# Side-chain swaps in a minibinder against glutathione peroxidase

The target was glutathione peroxidase from Agaricomycetes.

Target sequence: MAAKDLVESAIQENKVTVFSKSFCPYCKAAKSLFATNFPDVKLTVYELDQRDDGGDIQSYLAEKTGQRTVPNIFINQKHIGGNDSVQALHKKGELATLVA

Starting binder: SEEEIDRVVREVVELLKGASKEEKVRIVDRLFERNSGASERILRRLVARILIRAFVQGLLKSEREYQEIMDIFSRALEKKIREIRRRR

Predicted structure:
């Protein structure tokens, strides 16, 4: 239950939560998109490859959302998806609306 | 050593070229068998460097393929780390 509590608290307490792996180029791309275009928006990042409970967190995320892959991104307690999802929303101008 | 790590990384990336999913699983299992005495830190570093090198060399041409290899290696690494910790 520790992974569930961590994930649920992170999602509830933060506007933008990114579950990530530090070496993953798609995670880097998603984080860069937020840093470049929304520098005033706090990005809460969990680097699962650097945590002992990273595998448990990833498994819980798969159970909760149907997505095991990283990046796994939540905005305003809603599951957004991965890098392709946030890149697409940004191109449409919709990501700006979500993080506002 | 850094030279040994780099050699292992290059060898594994060469084996991954054109590998089936089943072959990828065998490659990672063999990696951990051959490096069974390595610390958790070294094993994490090997996996990260393999995945970075494979990406940089264009071996992994789609996000789906990258996610597959990352998942295979990550799961095997987690299993191996748990085995190391049980012995302690």
């Amino acid at each position: 239950m520790a992974a569930k509590d961590l994930v649920e608290s992170a999602i509830q307490e933060n506007k933008v939560t990114v579950f990530s792996k530090s070496f993953c180029p798609y995670c880097k791309a998603a984080k860069s998109l937020f840093a470049t275009n929304f520098p005033d928006v706090k990005l809460t990042v969990y680097e699962l490859d650097q945590r002992d409970d990273g595998g448990d967190i990833q498994s819980y995320l798969a159970e909760k959302t149907g997505q095991r892959t990283v990046p796994n991104i939540f905005i305003n307690q809603k599951h957004i998806g991965g890098n392709d999802s946030v890149q697409a929303l940004h191109k449409k101008g919709e990501l700006a609306t979500l993080v506002a | 050593s850094e030279e040994e790590i780099d050699r292992v990384v290059r060898e594994v990336v060469e084996l991954l070229k054109g590998a089936s999913k089943e072959e990828k699983v065998r490659i990672v299992d063999r990696l951990f068998e051959r490096n069974s005495g390595a610390s958790e830190r070294i094993l994490r570093r090997l996996v990260a460097r393999i995945l970075i090198r494979a990406f940089v060399q264009g071996l992994l041409k789609s996000e789906r393929e990258y996610q597959e290899i990352m998942d295979i290696f990550s799961r095997a690494l987690e299993k191996k780390i748990r085995e190391i910790r049980r012995r302690r």

Every structure and binding outcome here was computed, not measured in an experiment.

## The middle of binder helix 4

Given M70W/E78D, predicted binding dropped sharply. Binder M70 had packed against target K21, F23, C24 and V70, while E78 only grazed target G54 and G55. The mutant could not be placed reliably. Tryptophan may have been too bulky, but neither swap was tested alone.

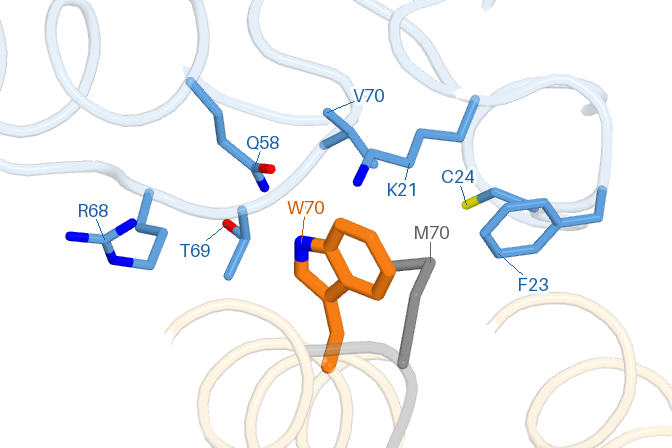
M70W near target K21, F23, C24, R68 and V70, with the old side chain gray, the new one orange and target residues blue. Only one of the repeated predictions is pictured each time, with dashes for its possible hydrogen bonds; a bond that most other predictions lack is treated as absent in the text.

With M70Q applied instead, modelled binding went up greatly, making this the best design so far. Glutamine traded methionine's contacts for packing on target T69 and a hydrogen bond to the target V70 backbone. The binder shifted, and its E63 gained hydrogen bonds to target N83 and the D84 backbone. Binder Q67 lost its contacts with target T69 and V70, and binder R44 its salt bridge to target D52. Exposed backbone probably favored an amide partner, which methionine could not supply.

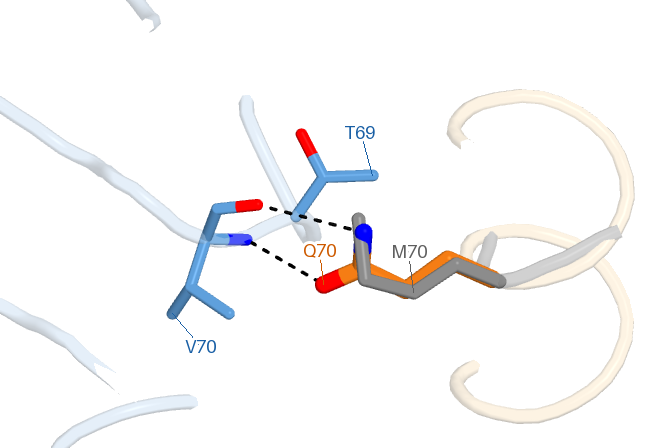
M70Q beside target T69 and V70, with the old binder overlaid on the new pose.

## Binder helix 3 and target F23, P25 and Y26

The R44N mutant was predicted to underperform the best design so far. Binder R44 now only brushed target G55, and asparagine made no lasting contact. Binder S74 and E78 gained hydrogen bonds to target Q58 and S59, so the contacts did not readily explain the decline.

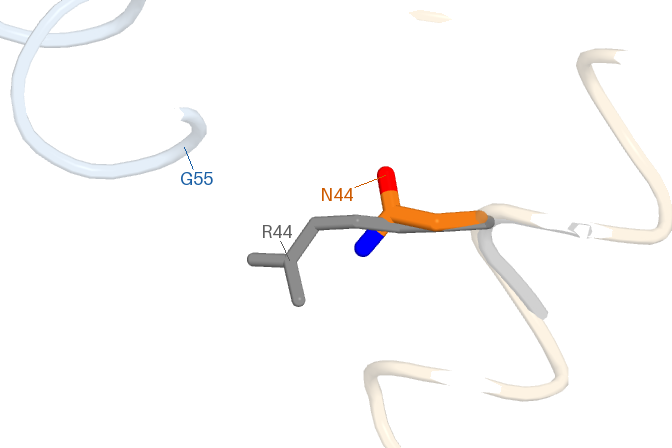
R44N near target G55.

Computed binding fell steeply with F55L. The binder's phenylalanine had lain against target P25 and Y26, whereas leucine reached only P25, and binder Y66 lost its own contact with that proline. Aromatic rings pack well on proline and tyrosine, and leucine was probably too small to cover both.

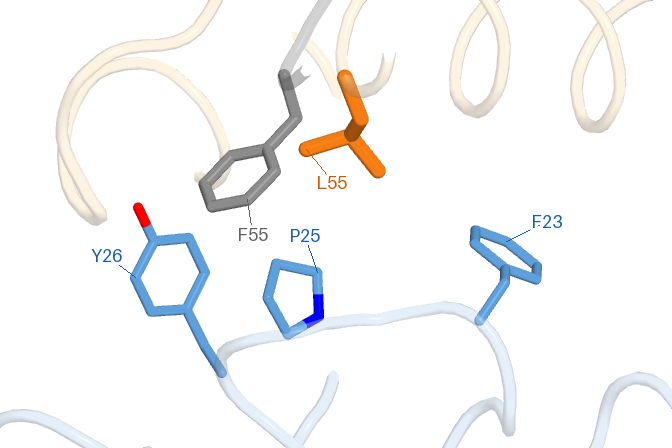
F55L with target F23, P25 and Y26.

When F55Y was applied, predicted binding stayed flat, and the swap was not kept. Tyrosine covered target P25 and Y26 as phenylalanine had, suggesting that the ring mattered and the hydroxyl added little.

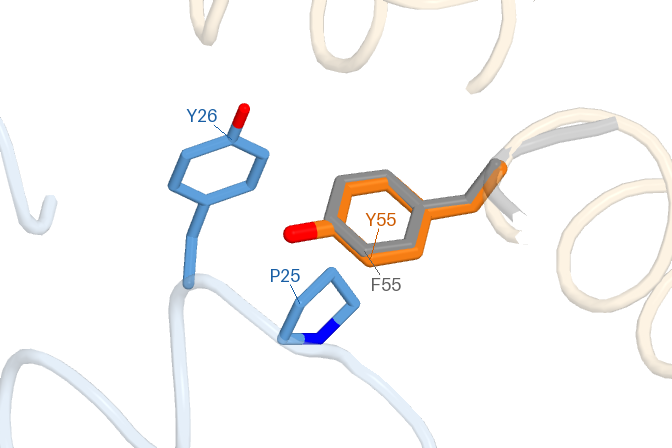
F55Y against target P25 and Y26.

## Both helices, from target F23 to R68 and D84

A48I/I52F/S74R fared far worse in the predictions than the best design so far. Binder A48 and I52 had rested on target F23, and S74 had lightly touched target Q58 and R68. No dependable pose emerged. Crowding at F23 or repulsion between the new arginine and target R68 could have been responsible.

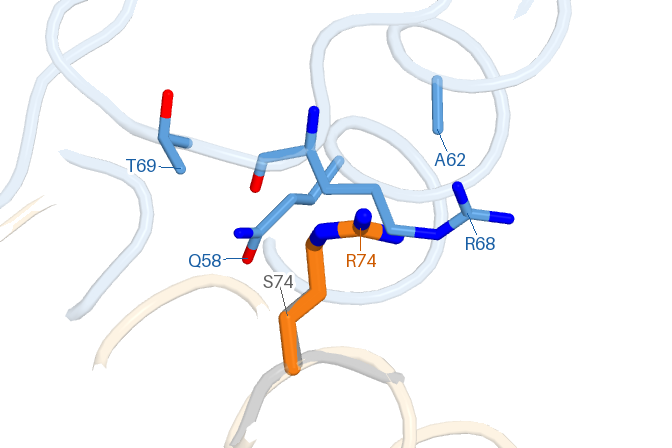
S74R near target Q58, A62, R68 and T69, with the mutant overlaid on the earlier pose.

Given A48F/I52F/E63R, modelled binding also dropped heavily, leaving the pose uncertain. This mutant enlarged the same residues facing target F23 and reversed the charge of binder E63, which had contacted target Y26, N83 and D84. Arginine might look attractive beside D84, but it could not accept hydrogen bonds as glutamate did. Its effect could not be separated from that of the added rings.

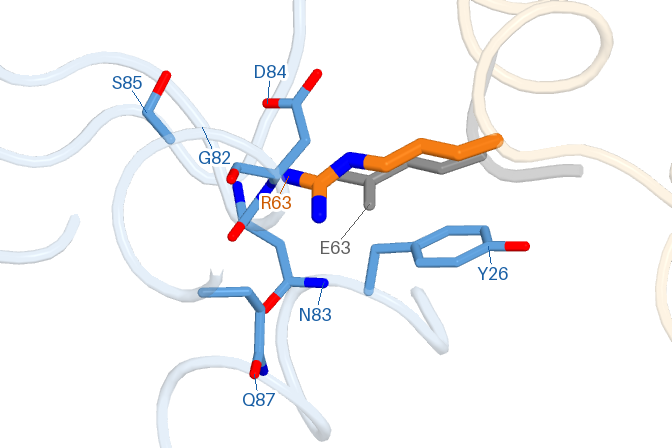
E63R near target Y26, N83 and D84, with the mutant overlaid on the earlier pose.

With F55W/S74Q applied, predicted binding went up, and both swaps were carried forward. Tryptophan preserved the packing on target P25 and Y26. Glutamine packed against target Q58 and R68, which serine had scarcely reached, and binder R44 settled against target G55. A longer, neutral side chain plausibly filled a gap at binder position 74, though neither swap could be credited alone.

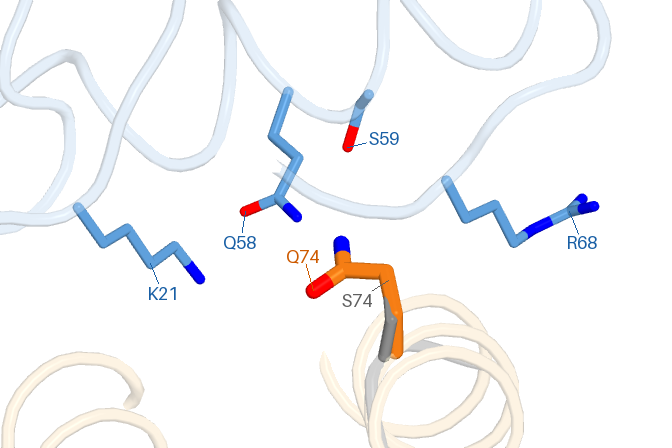
S74Q with target K21, Q58, S59 and R68.

## Binder position 48 and other sites

A48Y was computed to bind far less well than the best design so far. Tyrosine packed on target F23, as alanine had, but neighboring binder L51 lost its contact there. The rigid ring may have wedged the helix away.

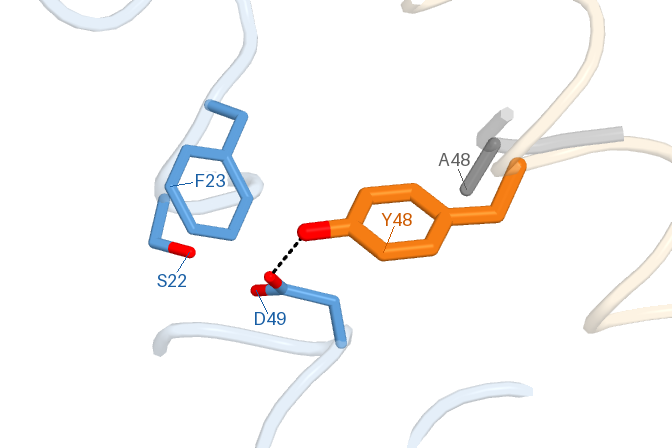
A48Y beside target S22, F23 and D49.

Predicted binding stayed level given A48K/L59V, and neither swap was adopted at this point. Lysine kept alanine's contact with target F23, perhaps because a slender, flexible chain could fit where a ring could not. Binder loop position 59 had no persistent target contact before or after.

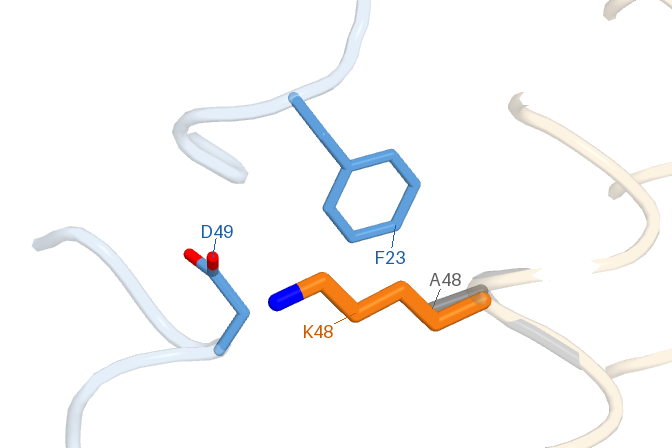
A48K near target F23 and D49.

When A48I/E78D was applied, modelled binding went down sharply. Isoleucine still packed on target F23. Binder E78 had by now formed a salt bridge with target R68, but the shorter aspartate hydrogen-bonded to target S59 instead, while binder D71 paired with R68. Either isoleucine's branched bulk or the acid's lost reach could have hurt.

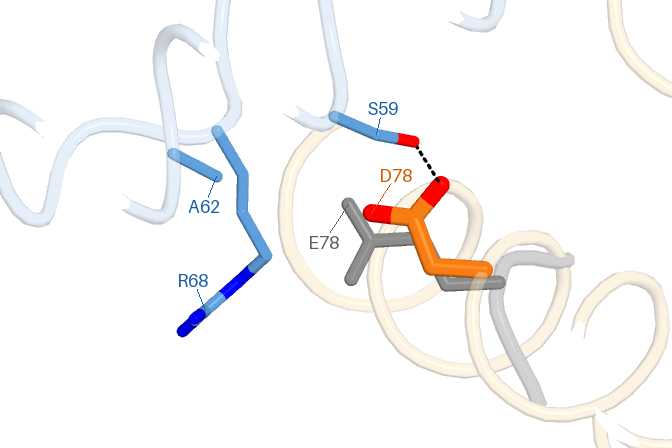
E78D near target S59, A62 and R68.

V28A/A48K/W55Y was predicted to outperform the best design so far and replaced it. Binder position 28, in helix 2, stayed clear of the target. Lysine retained the packing on target F23, and tyrosine that on P25 and Y26. Binder Q67 gained packing on target T69, D71 a salt bridge to target R68 and E78 packing on target S59, while R44 left target G55. The binder may have settled a little differently, but no single swap could be credited.

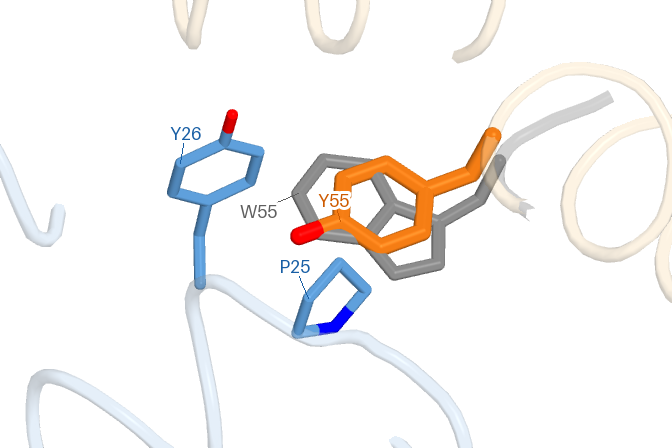
W55Y against target P25 and Y26.

## Around target Y26 and T69

Given L51Q/Y66E/E78L, computed binding plunged, and no reliable pose was found. Binder L51 had packed on target F23, Y66 had covered target C24, P25 and Y26, and E78 had paired with target R68. The swaps put polar groups on a hydrophobic patch and removed a complementary charge, any of which could have been costly.

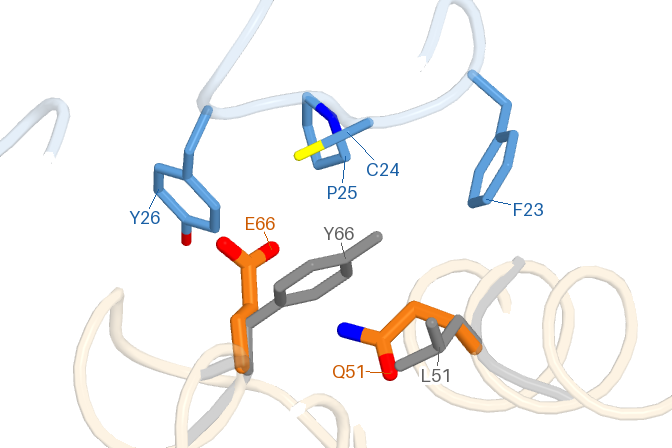
Y66E and L51Q near target F23, C24, P25 and Y26, with the mutant overlaid on the earlier pose.

With K48I/E63F applied, predicted binding again went down a long way, and the placement became uncertain. Binder K48 had packed on target F23, and E63 had hydrogen-bonded to target N83 and the D84 backbone. A phenyl ring could not replace those bonds, but isoleucine at 48 had also appeared in other poor performers, so the cause remained open.

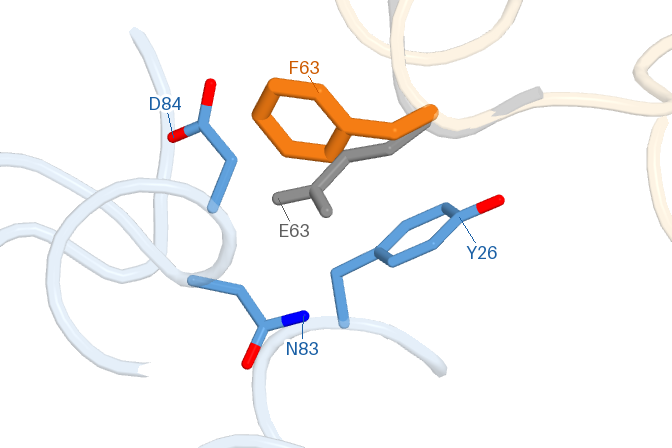
E63F near target Y26, N83 and D84.

The Q67D mutant was modelled to perform like the best design so far and was set aside. Aspartate kept the packing on target T69 but lost glutamine's hydrogen bond to the target V70 backbone. That bond seemed dispensable, possibly because binder Q70 also engaged that backbone.

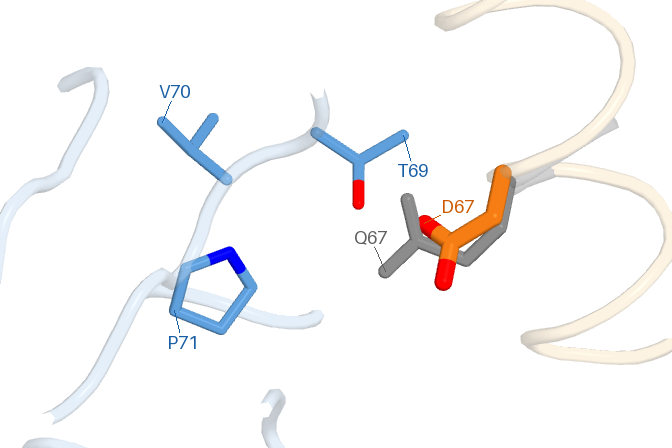
Q67D beside target T69, V70 and P71.

Predicted binding held level with S62T, which was not kept either. Both residues only skimmed target Y26 from a binder loop, so the extra methyl group probably had little to pack against.

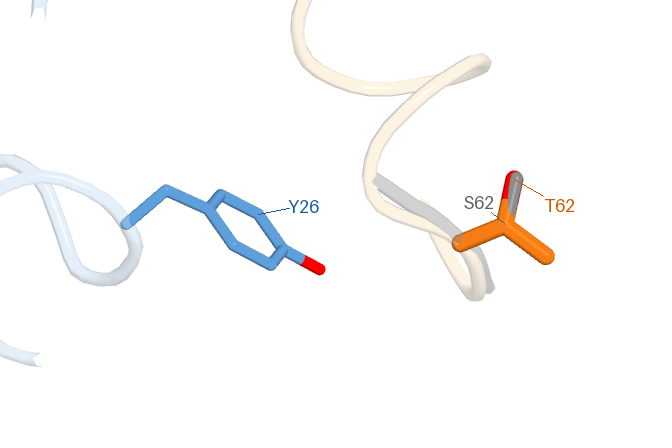
S62T near target Y26.

## What this target wants from a binder

The best design overall carried V28A/A48K/F55Y/M70Q/S74Q. It had a confidently modelled interface and was predicted to bind far better than the start.

Final binder: SEEEIDRVVREVVELLKGASKEEKVRIADRLFERNSGASERILRRLVKRILIRAYVQGLLKSEREYQEIQDIFQRALEKKIREIRRRR

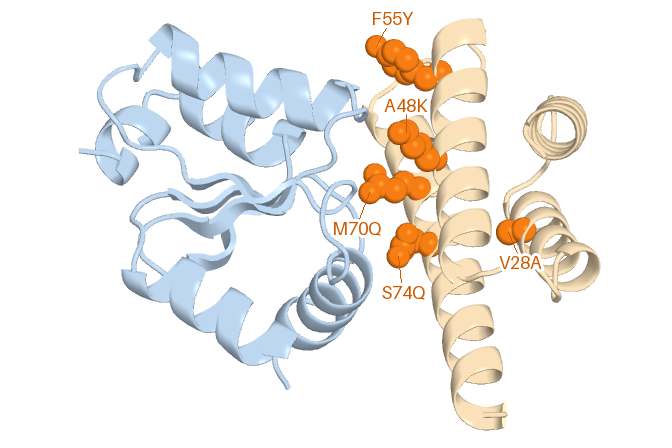
The final complex, with the target pale blue, the binder pale orange and the side chains that differ from the start as orange spheres.

The predictions favored hydrophobic cover over target F23, P25 and Y26. Binder position 55 did best with an aromatic ring, supported by L51, I52 and Y66. Position 48 tolerated alanine or flexible lysine.

Beside that patch, they favored polar partners. Glutamine at binder 70, bonding to the target V70 backbone, gave the clearest gain. Binder E63 engaged target N83 and D84, Q74 reached target Q58 and R68, and D71 and E78 paired with R68, although these roles were not tested singly. Binder positions 62 and 67 accepted conservative or shorter replacements, respectively.

The predictions argued against leucine at binder 55, tyrosine at 48 and asparagine at 44. With less certainty, since these swaps came in combinations, they also disfavored isoleucine or phenylalanine at 48, phenylalanine at 52, tryptophan at 70, arginine at 74, polar swaps at 51 and 66, and replacing E63 or E78.